A lone tyrosine lay among the helices that formed the binding site on the target, an Hpt domain protein from Symmachiella. Alongside it were leucine, methionine and phenylalanine side chains and several acidic residues. The binder was a nanobody of 117 residues. Every structure and outcome here came from computational prediction, and none from laboratory measurement.

Target sequence: MNSTQTSGPIFSDFADDPDFEDLLEMFAETVGERRVLLQQQFRAGNVDDMRVTAHQLKGAGGGYGFDGLSSVAAELEQACKENDIDRVGQSLDTVLEYMGRIQA

Starting nanobody: QVQLQESGGGLVEAGGSLRLSCLGSGLIGGFEAMGWFRQAPGKEREFVASIGASGIFTNYADSVKGRFTISRDNAKNTVYLQMSSLKPEDTAVYYCAGLTWDGGPVWGQGTQVTVSS

Predicted starting complex, target first:
């Protein structure tokens, strides 16, 4: 019944595939490292570096069964391309929240 | 095209040592986390070890802790598994796997390790 709970865990669409199941813990750890990287880039004002990181996350989402990651990363990438700092901050919050919910 | 190629497998006596290598190719920027897995005859594939992109963070299966060491050389796009104090139970095909940011994970073809008693 909690279909709207935003603090709950997010699992891969590929969790039942043995080739992906074996690797999802490694992926979740890698996502955690990228979450820290995005925060560092934002604090440093490095919007173009954030654009590159967001582009990578957008590309990876589908490949690991996290289409929602691709969606939120695409918003951040676009805000960075436009150099819209308020939108960068807002979209970053959404990306970081999503990434923090990814579970192996 | 993106590939991982294992090498260094072979026949070794119990108590011996062996070093596996996994060479990545075809991916600009290299792989993120990489890991080793193994599959013995009639068993499910199991996790052995993993290493993060920087080479600092490692994880090991309980059955290999203290005997196996994973490392990587990012300049050579290569990950290694140093295996020591080998047991017949370590006999398996060993697979390398790597995470990418632009296409999902990549698996190698495997290399056979046989530990004789």
């Amino acid at each position: 019944m909690n279909s709207t709970q935003t603090s709950g865990p997010i699992f891969s669409d590929f969790a039942d595939d043995p080739d992906f199941e074996d690797l999802l813990e490694m992926f979740a750890e890698t996502v955690g490292e990228r979450r820290v990287l995005l925060q560092q880039q934002f604090r440093a004002g490095n919007v173009d570096d954030m654009r590159v990181t967001a582009h990578q996350l957008k590309g990876a989402g589908g490949g690991y069964g996290f289409d929602g990651l691709s969606s939120v990363a695409a918003e951040l990438e676009q805000a960075c391309k436009e150099n819209d700092i308020d939108r960068v901050g807002q979209s970053l919050d959404t990306v970081l929240e999503y990434m923090g919910r990814i579970q192996a | 095209q993106v590939q991982l190629q294992e090498s260094g497998g072979g026949l070794v006596e119990a108590g011996g040592s062996l070093r596996l290598s996994c060479l990545g190719s075809g991916l600009i920027g290299g792989f993120e986390a990489m890991g080793w897995f193994r599959q013995a005859p009639g068993k499910e594939r199991e996790f052995v070890a993993s290493i993060g992109a920087s080479g600092i963070f490692t994880n090991y299966a309980d059955s290999v802790k203290g005997r196996f060491t994973i490392s990587r050389d990012n300049a050579k796009n290569t990950v290694y598994l140093q295996m020591s104090s080998l047991k017949p139970e370590d006999t398996a095909v060993y697979y390398c796997a790597g995470l990418t940011w632009d296409g999902g994970p990549v698996w190698g073809q495997g290399t056979q390790v046989t530990v004789s008693s």

Numbering runs sequentially along each chain, without an antibody scheme. In the starting model, the nanobody's CDR3 and framework covered target Phe20, Leu23, Met26, Phe27 and Tyr64, while framework Arg45 formed salt bridges with target Asp19 and Asp22. Each trial altered the parent sequence, meaning the best design up to that point.

## Trial 1: W101R

Summary for W101R: a predicted setback. In CDR3, Trp101 had rested against target Thr30, Arg34, Gln56, Leu57 and Ala60, with a backbone hydrogen bond to Ala60. Arginine kept only the Gln56 contact and brought a positive charge near Arg34. Lost packing and repulsion probably both contributed.

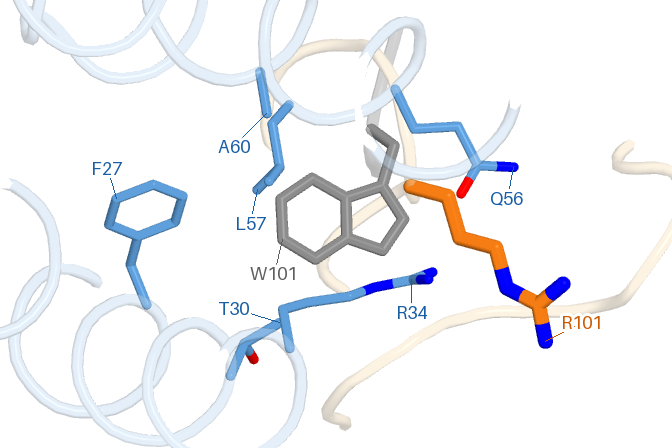
W101R near target Thr30, Arg34, Gln56 and Ala60, with the old side chain gray, the new one orange and target residues blue. These views use one predicted model apiece and draw its polar contacts as dashes; the discussion ignores those that don't recur across predictions.

## Trial 2: E32R

According to the prediction, the E32R variant bound far worse than the parent sequence. Glu32 of CDR1 had touched target Thr30 and paired with Arg34, despite lying near Glu33. The variant could not be placed reliably on the target, plausibly because charge reversal turned the attraction to Arg34 into repulsion.

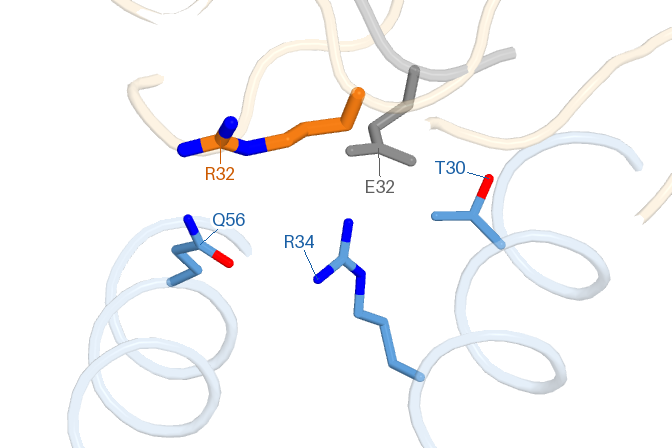
E32R with target Thr30, Arg34 and Gln56.

## Trial 3: A33V and S50Y

With A33V and S50Y in place, the binder was predicted to bind much more loosely. Ala33 in CDR1 had grazed target Met26 and Thr30, and Ser50 in CDR2 had leaned on Met26. No dependable complex emerged. Crowding around Met26 was possible, but neither replacement could be blamed individually.

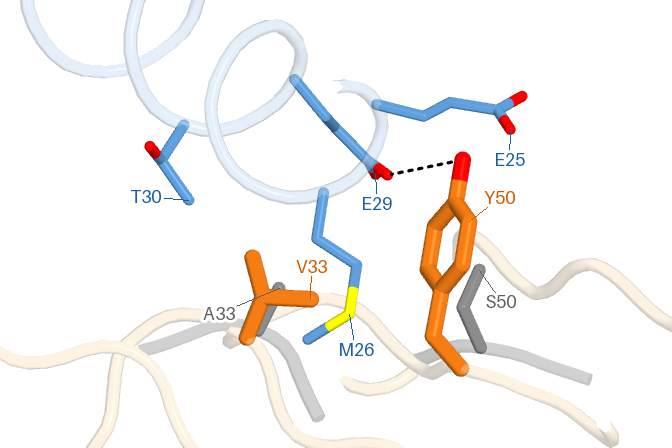
A33V and S50Y around target Met26, Glu29 and Thr30.

## Trial 4: P105Y

Summary for P105Y: a computed loss. Pro105 in CDR3 had nestled against target Phe20, Leu23 and Tyr64. Tyrosine lost Tyr64, and the binder's Ser50, Asn59 and Ala97 also lost their contacts, suggesting that the larger ring shifted the whole nanobody.

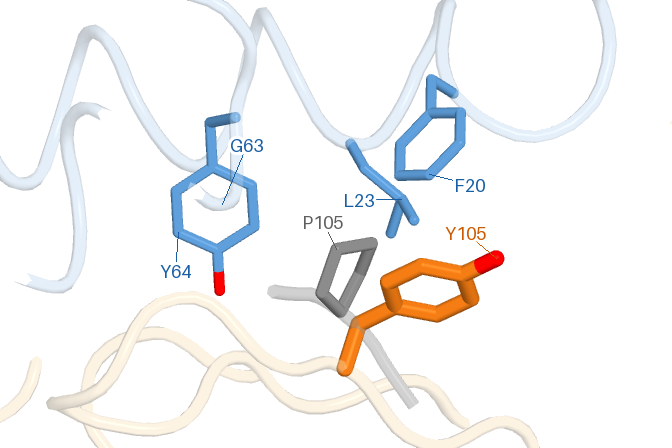
P105Y beside target Phe20, Leu23 and Tyr64.

## Trial 5: F57A and N59H

The prediction had the F57A and N59H variant binding about as well as the parent sequence, which was retained. In CDR2, alanine brushed target Glu33 just as Phe57 had. Histidine preserved Asn59's hydrogen bond to target Glu29 and added packing there, so the main interaction survived.

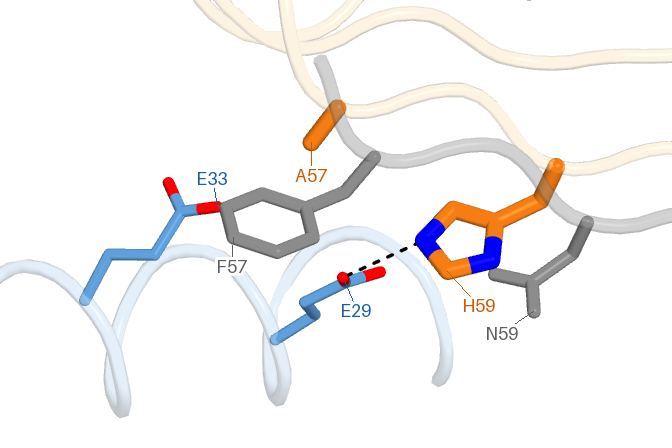
F57A and N59H with target Glu29 and Glu33.

## Trial 6: F57P

Once F57P was introduced, the binder was predicted to bind more tightly, and this became the parent sequence. Proline settled against target Glu33, which phenylalanine had only skimmed. Its ring restricts the backbone and may have steadied CDR2 in a useful shape.

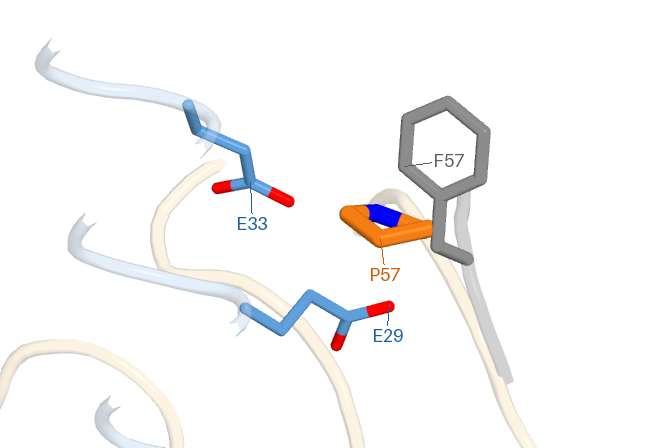
F57P near target Glu29 and Glu33.

## Trial 7: N59T and P105N

Summary for N59T with P105N: a large predicted setback. No trustworthy binding arrangement was found. Threonine may have been too short to keep Asn59's bond to target Glu29, while asparagine put a polar group where Pro105 had met target Phe20, Leu23 and Tyr64. Their effects could not be separated.

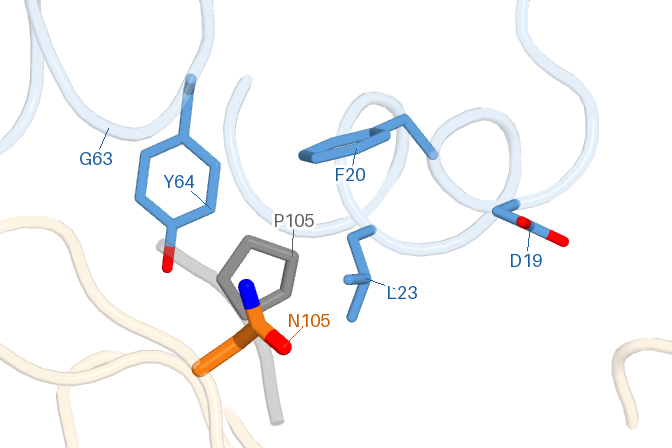
P105N with target Phe20, Leu23 and Tyr64.

## Trial 8: G35I

According to the prediction, G35I bound far worse than the parent sequence. Gly35 in CDR1 had scarcely reached target Met26, whereas isoleucine pressed on Asp22, Leu23 and Met26. Although binder Phe47 and Trp101 gained contacts, Phe37 lost target Leu23 and Met26, and Arg45 lost its salt bridge to Asp22. The added bulk apparently displaced more valuable interactions.

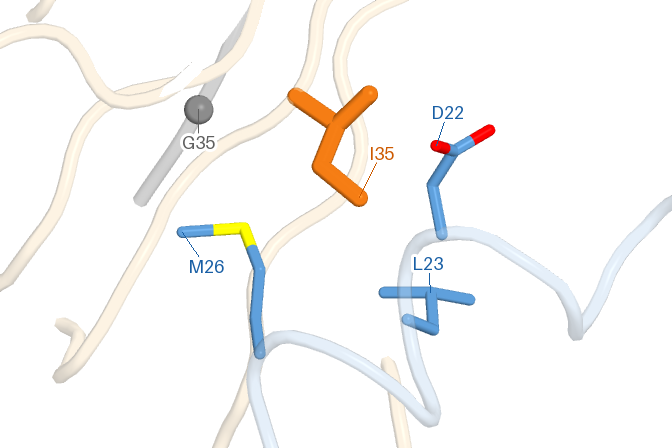
G35I against target Asp22, Leu23 and Met26.

## Trial 9: W101F

With W101F, the binder was expected to bind much as before, and the parent sequence stood. Phenylalanine gave up target Thr30 and Leu57 but kept Arg34, Gln56 and the backbone bond to Ala60. Binder Gly104 gained a backbone hydrogen bond to target Tyr64, while Glu32 left target Thr30. The smaller aromatic ring seemed sufficient.

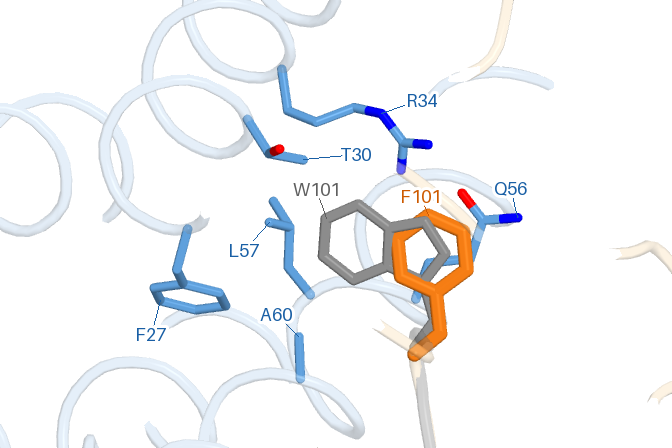
W101F among target Thr30, Arg34, Gln56, Leu57 and Ala60.

## Trial 10: P105M

Summary for P105M: a steep computed decline, with no reliable placement on the target. Methionine is hydrophobic, but long and flexible. The patch at target Phe20, Leu23 and Tyr64 therefore seemed to need proline's compact shape or backbone constraint as well.

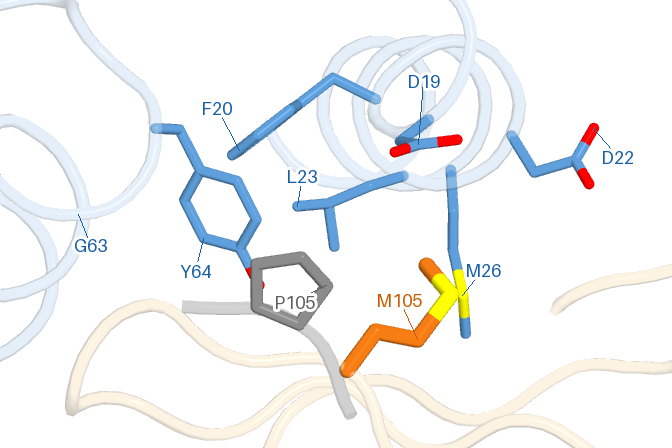
P105M near target Phe20, Leu23 and Tyr64.

## Trial 11: M34I

The M34I variant was modelled as binding far worse than the parent sequence. Both side chains at this CDR1 position made only glancing contact with target Met26. Elsewhere, binder Ala33, Phe47 and Trp101 gained contacts, but Phe37 lost target Met26, Arg45 lost Asp22 and Asn59 lost Glu29. This position usually faces the nanobody core, so branching may have disturbed the interface indirectly.

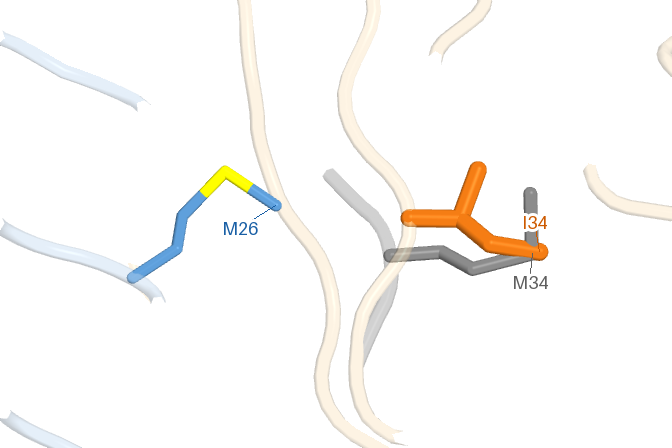
M34I with target Met26.

## Trial 12: A33H and W101F

Once A33H and W101F were combined, predicted binding tightened, and both entered the parent sequence. Where Ala33 had made little contact, histidine hydrogen-bonded to target Glu29 and lay against Glu29 and Thr30. Phe101 traded tryptophan's broad contacts for Gln56 packing and a backbone hydrogen bond to target Arg34, and binder Asp102 reached Gln56. Since W101F alone had been neutral, histidine probably drove the gain, perhaps helped by the pairing.

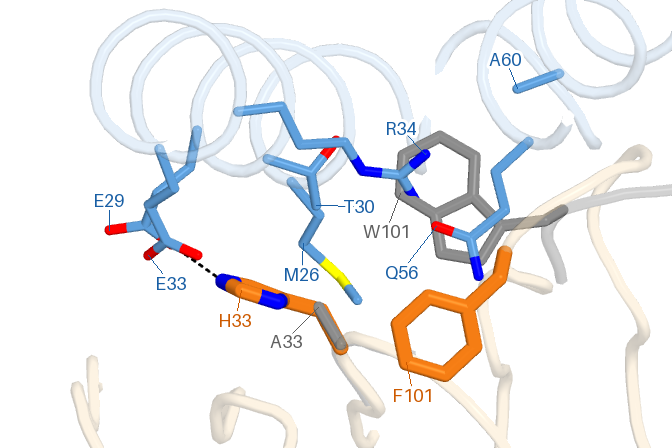
A33H and W101F with target Glu29, Thr30, Arg34 and Gln56.

## Trial 13: G103D

Summary for G103D: a predicted step backward. Gly103 in CDR3 had passed lightly over target Gly59, Ala60, Gly63 and Tyr64, but aspartate found no stable partner. Binder His33 and Phe101 added contacts, while Glu32 lost target Thr30 and Asp102 lost Gln56. A charged side chain may have pushed the loop away from this flat surface.

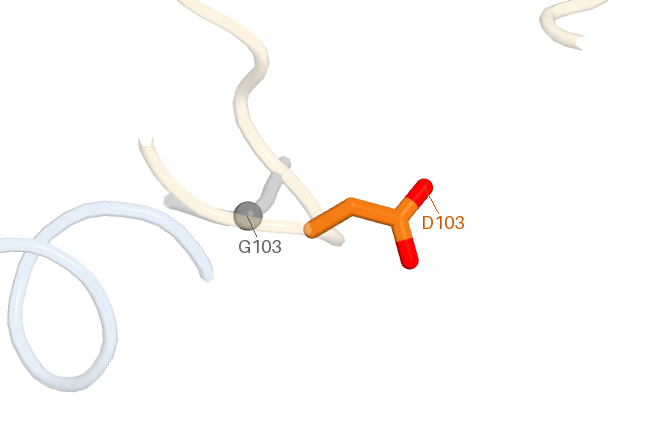
G103D, with the old binder laid onto the new pose and no target residue close enough to draw.

## Trial 14: A97N and G104T

According to the prediction, the A97N and G104T variant bound far worse than the parent sequence, and its position on the target was uncertain. In CDR3, Ala97 had sat against target Leu23, and Gly104 had skimmed Gly63 and Tyr64. Either a polar amide beside leucine or branching in the loop could have been responsible.

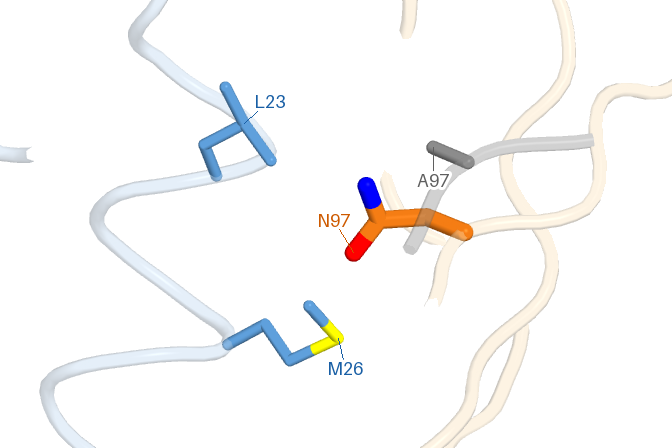
A97N with target Leu23 and Met26.

## Trial 15: F101S

With F101S, the binder was predicted to hold the target much more loosely. Serine only grazed target Arg34, Gln56 and Ala60, losing Phe101's packing and backbone bond. Binder His33 switched its hydrogen bond from target Glu29 to Thr30, and Glu32 lost Thr30. The ring had probably helped to position both loops.

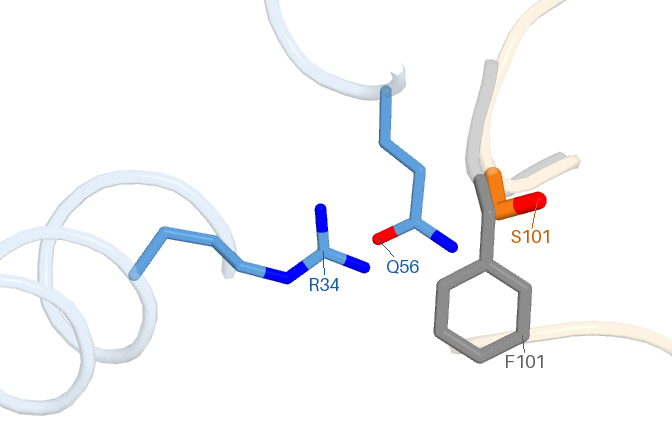
F101S near target Arg34 and Gln56.

## Trial 16: G104Q

Summary for G104Q: a large predicted loss. Glycine had lightly touched target Gly63 and Tyr64, and glutamine brushed only Tyr64. Binder Pro57 regained contact with target Glu33, but Ala97 lost Leu23 and Asp102 lost Gln56. CDR3 may have depended on glycine's backbone freedom.

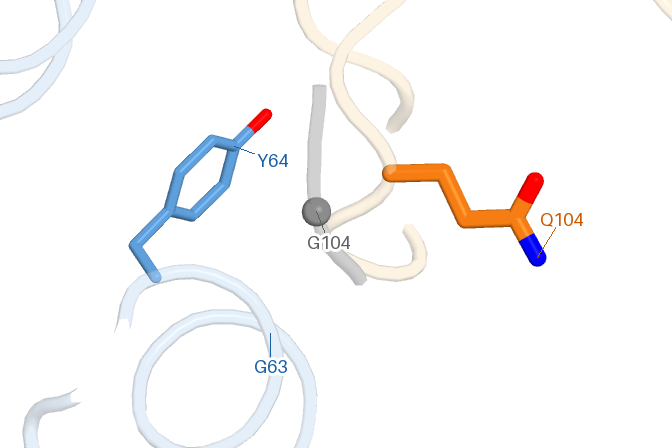
G104Q beside target Gly63 and Tyr64.

## Trial 17: F101Q

The prediction had F101Q binding worse than the parent sequence. Glutamine lost Phe101's interactions with target Arg34 and Gln56 and hardly reached Ala60. Binder Glu32 and Asp102 also lost their packing. A flexible polar chain seemed a poor substitute for an aromatic ring.

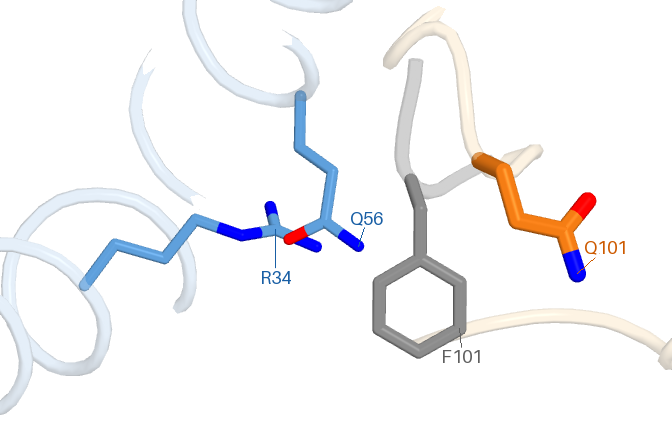
F101Q with target Arg34 and Gln56.

## Trial 18: F101Q and G104W

Once F101Q and G104W were both present, predicted binding fell sharply, and no credible complex remained. F101Q alone had cost less, so tryptophan probably added to the damage, placing a large ring where Gly104 had run close to target Gly63 and Tyr64.

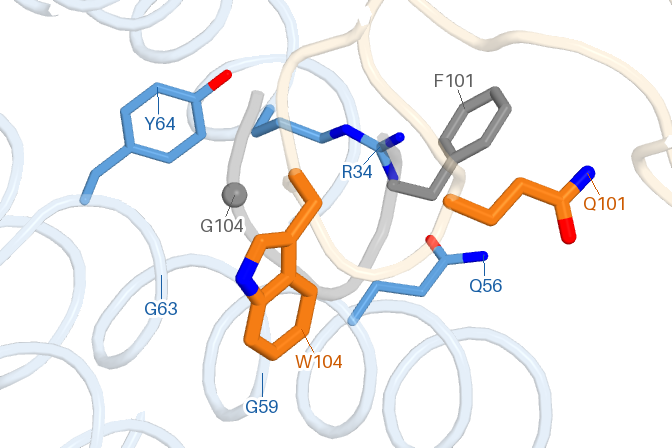
F101Q and G104W near target Arg34, Gln56, Gly63 and Tyr64.

## The final design

The best design came from trial 12 and carried A33H, F57P and W101F. Its interface was modelled confidently, and it was predicted to bind far better than the starting nanobody.

Final sequence: QVQLQESGGGLVEAGGSLRLSCLGSGLIGGFEHMGWFRQAPGKEREFVASIGASGIPTNYADSVKGRFTISRDNAKNTVYLQMSSLKPEDTAVYYCAGLTFDGGPVWGQGTQVTVSS

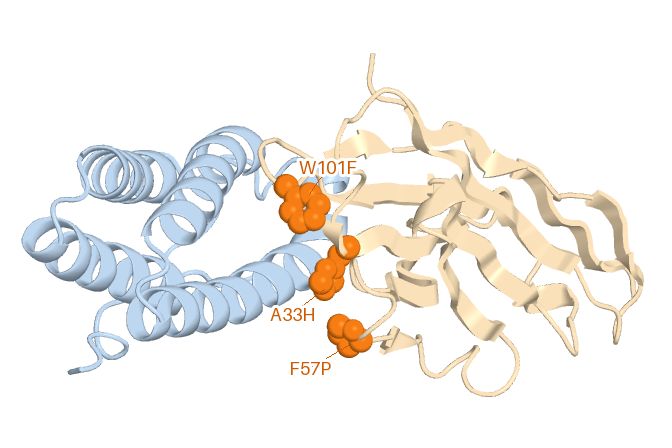
The final complex, with the target pale blue, the binder pale orange and side chains that differ from the start shown as orange spheres.

The predictions favored a closely fitted hydrophobic center. Binder Phe37, Ala97, Leu99, Pro105 and Trp107 covered target Leu23, with Phe37, Leu99 and the small Ser50 meeting Met26, and Leu99 and Pro105 meeting Tyr64. Of these, only Pro105 was replaced on its own, and both substitutes fared worse.

Around that center, the models favored complementary polar groups: binder Arg45 facing target Asp19 and Asp22, and hydrogen-bonding side chains at binder positions 33 and 59 facing target Glu29. Position 101 did best with an aromatic ring near target Gln56. Proline suited position 57, although its Glu33 contact did not persist in the final model.

The predictions argued against arginine at binder positions 32 and 101 near target Arg34, polar side chains at 101, isoleucine at 34 or 35, and replacing the CDR3 glycines at 103 and 104. New contacts tended to help only when they left the existing packing and salt bridges around target Asp22, Leu23 and Met26 intact.